# Mutating a nanobody against a DUF6673 domain

The binder covers a largely helical surface of a DUF6673 domain-containing protein from Oscillospiraceae, where leucines and aromatic rings lie among polar and charged side chains. It is a nanobody, with loops CDR1, CDR2 and CDR3 set on a framework. All structures and binding changes here are a computer model's predictions, not experimental observations.

Target sequence: MRINGVELPLDLYDLETAGRVQKALCNLSQELGALERKDVDWCESLREQMGAICRFFDTAFGKGTARRLFGRRQNLRSGYDAVNEFFRAFYEIRSRPDML

Starting nanobody: QVQLQESGGGLVQAGGSLRLSCAASGSTFSSYPPGWYRQAPGKEREFVAAILSILLTAYADSVKGRFTISRDNAKNTVYLQMNSLKPEDTAVYYCAVFNLNSGFLDYWGQGTQVTVSS

A model of the two together, with the target as the first chain:
Amino acid sequence: MRINGVELPLDLYDLETAGRVQKALCNLSQELGALERKDVDWCESLREQMGAICRFFDTAFGKGTARRLFGRRQNLRSGYDAVNEFFRAFYEIRSRPDML
Amino acid sequence: QVQLQESGGGLVQAGGSLRLSCAASGSTFSSYPPGWYRQAPGKEREFVAAILSILLTAYADSVKGRFTISRDNAKNTVYLQMNSLKPEDTAVYYCAVFNLNSGFLDYWGQGTQVTVSS
């Protein structure tokens, strides 16, 4: 798949790829779940959310992926747009083999 | 083992609203993020919406701005609020959960029919 001009190979039948994606999803779910239970100020919440998104892409696709996707100037809207693109593709792939 | 039960489908005129519910038993949505899928007659099943956390939701482009996914962890229930419905939204809607530990969509509901008349 391609996001922001970056090629992100997503072959969930490849065991190494599936393992990295699984770990990245588990980590993202844990990090955002912990954050939604925190009482932190607005700016800290934004920073933590963007950090979790960056770690997600680096875990799933390798070190430096978030820098390639977002550059040095990180934008939370761009971060969520990228995650939404990933989830759309991911859920489409997962629904086909398991449909019935 | 997770069991899912959808409700809230029905017949509605275009422009109307419906709210779908999916109650889970046997586990929580923390390890099993829920989503909604739909399948119209003669078409492939398509992704509608998913919620990984209250901070992270995803939508298909065709429903953005009209549909809202939410969840109530106390009731172990996920919702799909569908506003500004169009005849193209007519489909069987399925609740499904993704097992973060297995990497698969392991559990599906039986589906609920949504019919939008013009």

Numbering is sequential along each chain and follows no antibody scheme. Mutations are always in the binder. Each candidate is compared with the parent sequence, the best design up to that point.

## Candidate 1

Q: What do L56P in CDR2 and F104G in CDR3 do together?

A: They are predicted to weaken binding. Binder L56 nestles among target L28, L32, Y80, V83 and F87, and binder F104 rests against target R94. The candidate cannot be placed reliably, so lost hydrophobic contact is only a plausible explanation.

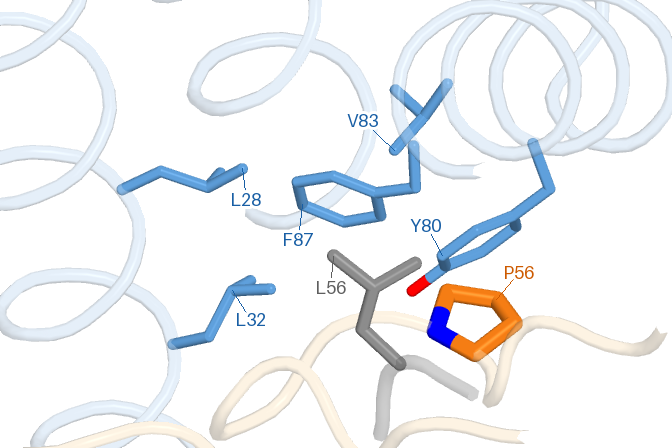
L56P laid onto the parent's pose near target L28, L32, Y80, V83 and F87, with the old side chain gray, the new one orange and target residues blue. Throughout, dashed lines are the polar contacts of just the one model drawn; the description keeps to bonds found in a majority of the models.

## Candidate 2

Q: How does I54L in CDR2 fare with S102T in CDR3?

A: The pair is predicted to be tolerated, without gain. Leucine keeps isoleucine's packing and backbone hydrogen bond with target E36, while threonine, like serine, only grazes target Q22.

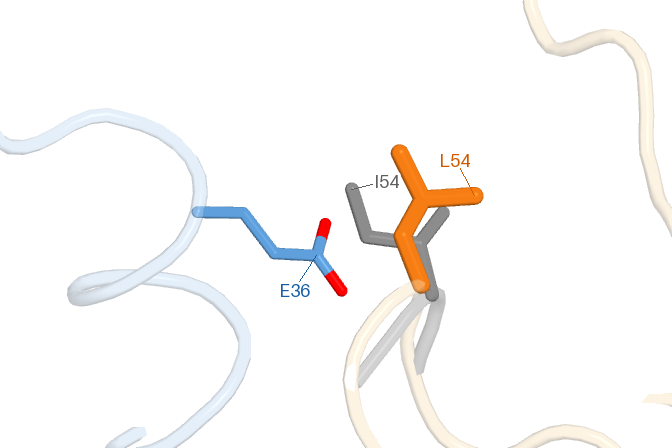
I54L beside target E36.

## Candidate 3

Q: What follows from L56I and N101S?

A: The prediction is about level. Isoleucine loses target L28 but keeps the rest of the hydrophobic pocket, apparently enough. Binder S101 preserves the backbone hydrogen bond to target Q22.

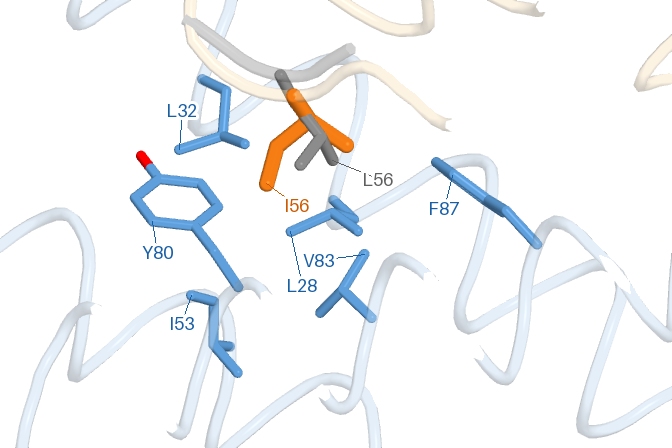
L56I among target L28, L32, I53, Y80, V83 and F87.

## Candidate 4

Q: What happens with L52F, T57I and L105T?

A: The modelled interface holds steady. The larger binder F52 adds target L25 to its neighbours, and binder I57 stays peripheral. Binder T105 gives up leucine's contacts with target Y91, R94 and S95, while binder D106 gains a salt bridge to target R94. Gains and losses may cancel.

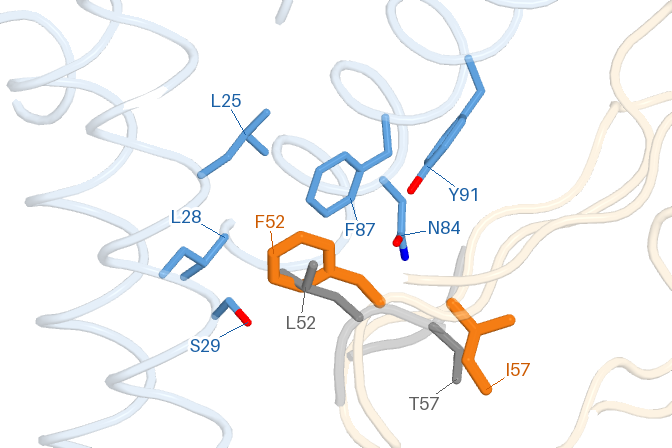
L52F and T57I with target L25, L28, S29, N84, F87 and Y91.

## Candidate 5

Q: What comes of P33L in CDR1 with N101G and F104L in CDR3?

A: The modelled interface improves, and this becomes the parent sequence. Where proline hardly reached target Y91, binder L33 lies against it and forms a backbone hydrogen bond. Binder L104 meets target Q22 and bonds through its backbone to target R94, which also gains a salt bridge from binder D106. These gains seem to outweigh losses that include binder residue 101's hydrogen bond to target Q22, though no single mutation can be credited.

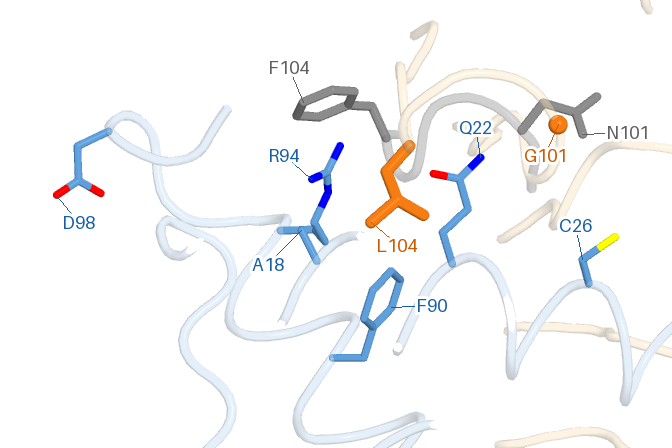
F104L and N101G with target A18, Q22, C26, F90, R94 and D98.

## Candidate 6

Q: How do S53A and A58I in CDR2 compare?

A: Predicted binding hardly changes. Binder residue 53 trades a hydrogen bond to target E36 for nonpolar contact with target L32. Binder I58 touches the same target N84 and F87 as alanine, so its extra bulk finds no new partner.

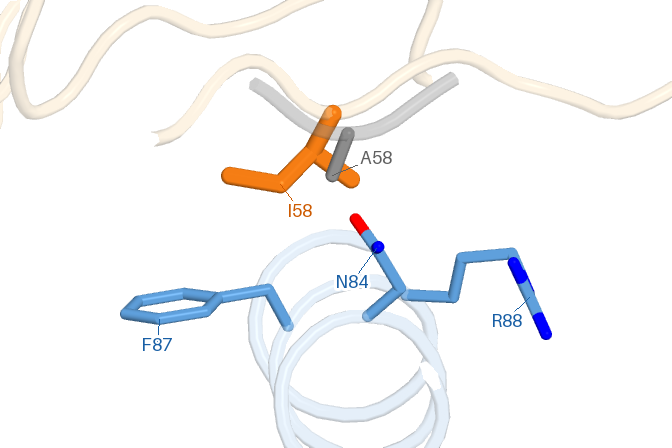
A58I beside target N84, F87 and R88.

## Candidate 7

Q: What is the effect of L33W, I54R and A58L?

A: The candidate comes out behind in the prediction. Binder W33 leaves target Y91 for L25, S29 and F87. Binder R54 adds a salt bridge to target E36 and binder L58 reaches target Y91, but the framework's Y37 and F47 lose contacts with target Y91 and R88, respectively. The larger side chains may disturb the overall fit.

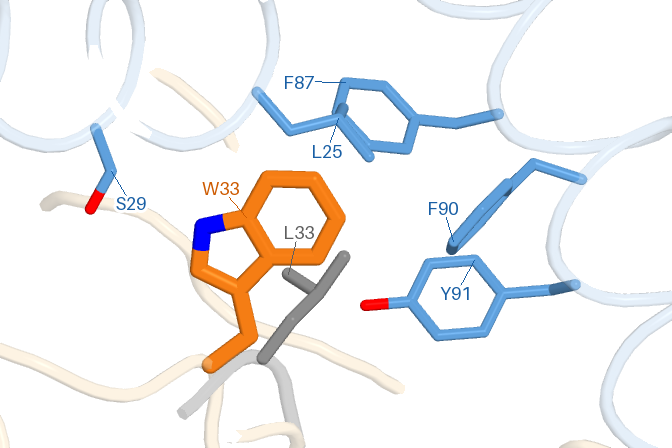
L33W with target L25, S29, F87, F90 and Y91.

## Candidate 8

Q: Where do Y59W and D106E leave the design?

A: It stays about even in the prediction. Binder W59 gains a backbone hydrogen bond to target N84. Binder E106 exchanges aspartate's salt bridge with target R94 for packing and a hydrogen bond at target S95, suggesting that the bridge is replaceable.

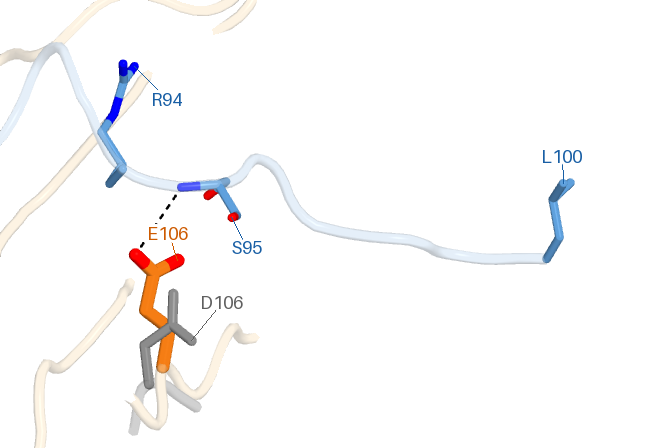
D106E near target R94, S95 and L100.

## Candidate 9

Q: What about I54K, L55M and S102P?

A: These are predicted to be tolerated, with no advantage. Binder K54 keeps the contacts with target E36 but forms no salt bridge. Binder M55 shifts from target L32, E36 and Q49 to Y80, and binder P102 has no lasting contact. CDR3 also loses some hold on target Q22 and F90, so the contacts do not fully explain the level result.

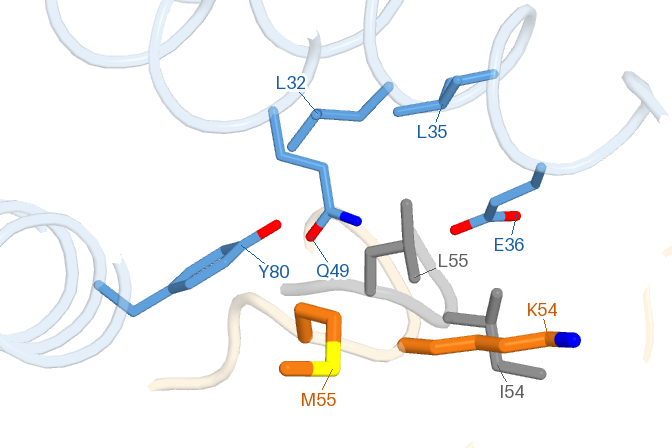
L55M and I54K with target L32, L35, E36, Q49 and Y80.

## Candidate 10

Q: What does L56S do alone?

A: The modelled interaction gets weaker. Leucine sits against target L32, Y80, V83 and F87, whereas the serine candidate has no dependable pose. A small polar side chain probably cannot fill this hydrophobic pocket.

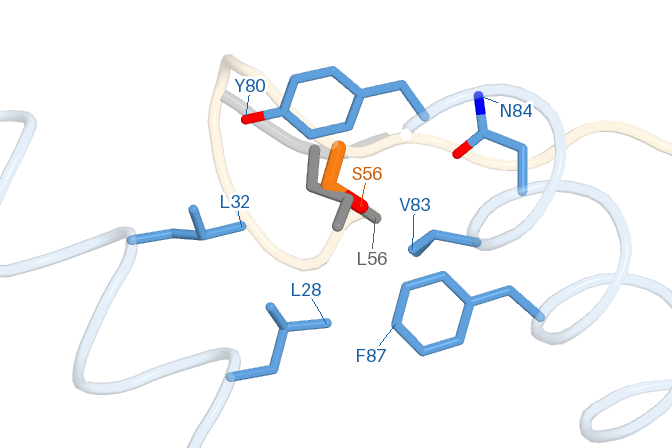
L56S with target L28, L32, Y80, V83, N84 and F87.

## Candidate 11

Q: How does G35R in CDR1 fare?

A: It is predicted to be damaging. Glycine only brushes target Y91. Arginine presses against that ring but brings its positive charge near target R94, and binder L33 and F98 lose interactions with target Y91. Crowding and repulsion are both likely causes.

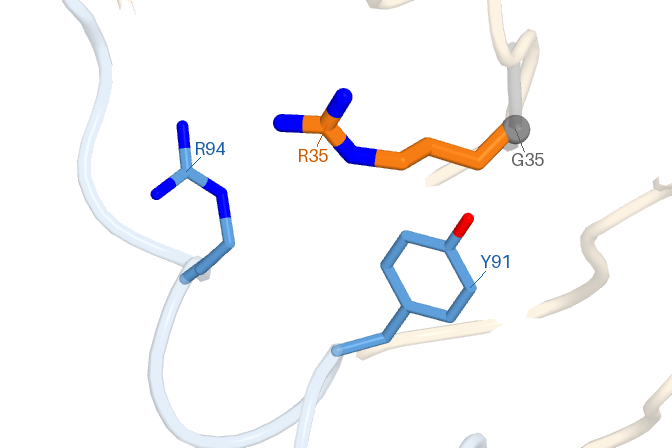
G35R beside target Y91 and R94.

## Candidate 12

Q: What results from L33W, A58F and F98W?

A: The modelled interface deteriorates. Binder W33 moves from target Y91 to L25, and binder W98 keeps target F90 and R94 but also loses Y91. Although binder F58 adds target V83, framework contacts fall away too. Together, these larger rings appear to spoil the fit around target Y91.

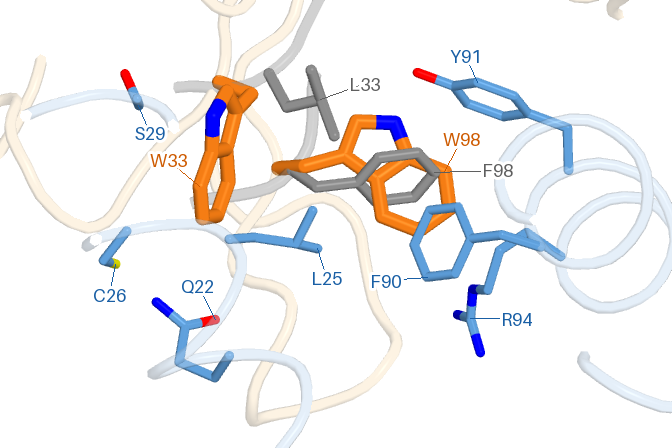
L33W and F98W with target Q22, L25, C26, S29, F90, Y91 and R94.

## Candidate 13

Q: What do P34A in CDR1 and N99D in CDR3 bring?

A: They are predicted to strengthen binding, and both enter the parent sequence. Binder A34 makes a backbone hydrogen bond to target Y91, possibly because alanine has the amide hydrogen that proline lacks. Binder L33 loses its own such bond but gains contact with target F90. Binder residue 99 makes no consistent contact before or after, although an indirect contribution remains possible.

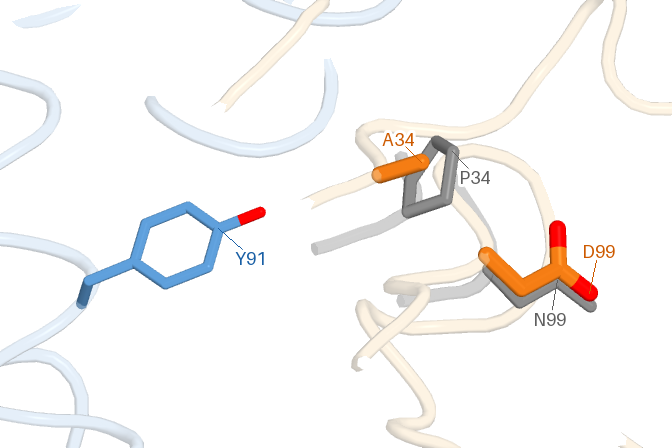
P34A and N99D with target Y91.

## Candidate 14

Q: How does the design respond to S53N, L56R and F98D?

A: It comes out far behind in the prediction. Binder R56 loses target L28, V83 and F87, reaching toward target I53 and Q49 instead. Binder D98 forms a salt bridge with target R94 but abandons the rings of target F90 and Y91. Binder N53 touches target L32 and E36 without serine's hydrogen bond. Placing charges at two hydrophobic sites is the likeliest cost.

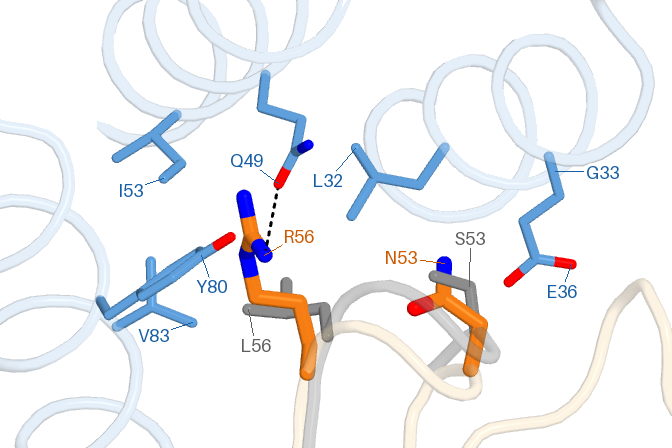
L56R and S53N with target L32, G33, E36, Q49, I53, Y80 and V83.

## Candidate 15

Q: What does L56S do in the current parent sequence?

A: It is again predicted to weaken binding. Serine only skims target V83 and F87 and leaves L28, L32 and Y80, supporting the inference that this pocket needs a sizeable nonpolar side chain.

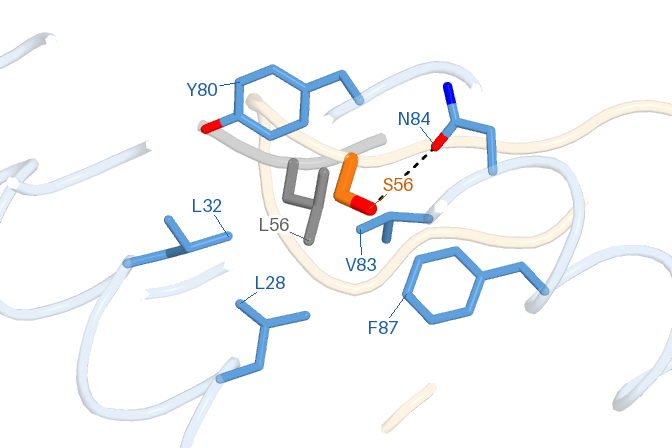
L56S among target L28, L32, Y80, V83, N84 and F87.

## Candidate 16

Q: What follows from F98V, S102H and L104K in CDR3?

A: The modelled interaction gets weaker. Binder V98 no longer reaches target Y91, and binder K104 loses leucine's hold on target Q22, F90 and R94, perhaps repelled by the arginine. Binder H102 remains marginal beside target Q22. Either loss could be responsible.

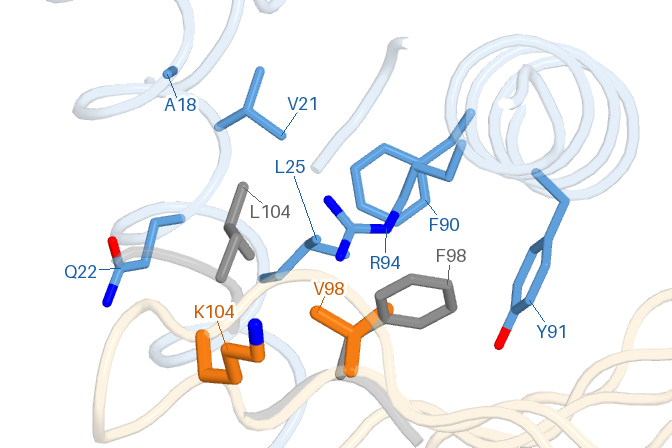
F98V and L104K with target A18, V21, Q22, L25, F90, Y91 and R94.

## Candidate 17

Q: What happens with I54P and Y59V in CDR2?

A: The pair is predicted to be advantageous and joins the parent sequence. Binder P54 still touches target E36, but binder residues 53 and 54 both lose their hydrogen bonds to it. The backbone bond from binder residue 59 moves from target R88 to N84. These contacts do not explain the gain, though proline may steady the loop.

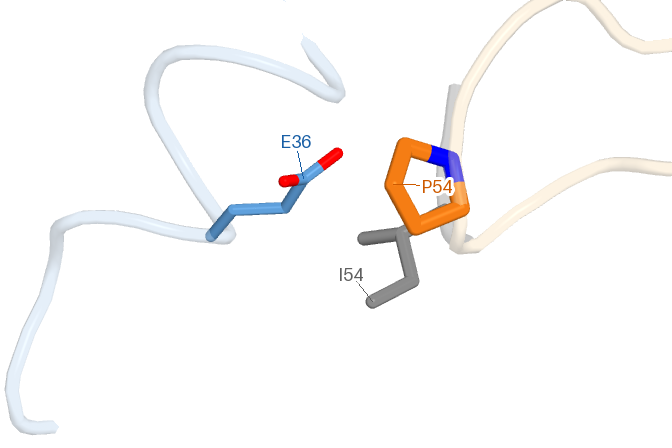
I54P beside target E36.

## Candidate 18

Q: What does D106G in CDR3 do alone?

A: It comes out ahead in the prediction and is carried forward. The salt bridge to target R94 disappears, and binder Y37 lets go of target Y91. However, binder A96 gains packing and a backbone hydrogen bond with target Y91, and binder F47 reaches target F87. Glycine may let the loop settle into a closer fit.

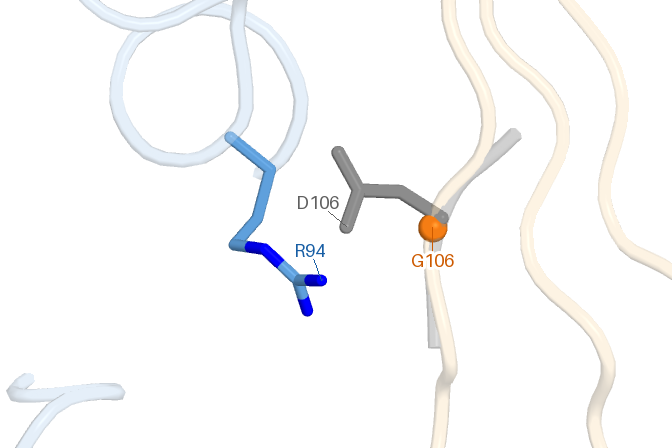
D106G beside target R94.

## The resulting design

The best design overall is candidate 18, carrying P33L, P34A, I54P, Y59V, N99D, N101G, F104L and D106G. It is predicted to bind far better than the start, with a confidently modelled interface.

Final nanobody: QVQLQESGGGLVQAGGSLRLSCAASGSTFSSYLAGWYRQAPGKEREFVAAILSPLLTAVADSVKGRFTISRDNAKNTVYLQMNSLKPEDTAVYYCAVFDLGSGLLGYWGQGTQVTVSS

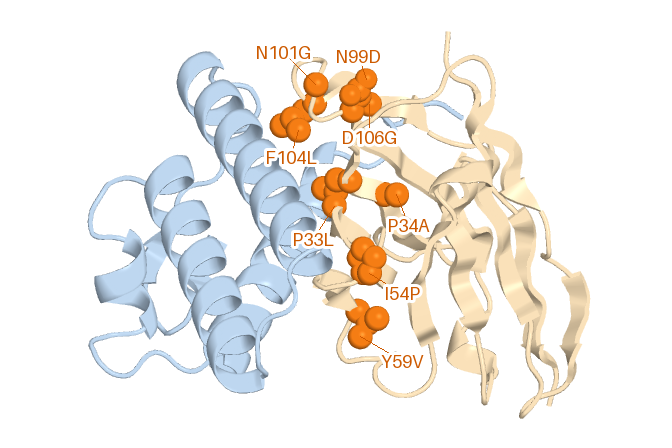
The final complex, with the target pale blue, the binder pale orange and the side chains that differ from the start as orange spheres.

## What this target wants

The predictions favor hydrophobic side chains of fitting size. The clearest case is binder position 56, where leucine fills the pocket of target L28, L32, Y80, V83 and F87, and isoleucine is tolerated. Target F87, F90 and Y91 form an aromatic patch covered by binder L33, F47, A50 and F98, with glycine at binder 35 leaving room. Binder L52, L100 and L104 extend the coverage along the target helix from V21 to S29, while binder Y37, R45 and W108 hold the target's R94 to R96 stretch.

The predictions also favor glycine over aspartate at binder 106 and, as parts of combinations, alanine at 34, proline at 54 and valine at 59. Binder positions 54 and 102 accept varied chemistry.

They disfavor serine at binder 56 and arginine at 35. Proline or arginine at 56, tryptophan at 33, replacements for F98, and glycine or lysine at 104 also look risky, though each appears only alongside other mutations. Salt bridges to target E36 or R94 seem a poor exchange for a close hydrophobic fit.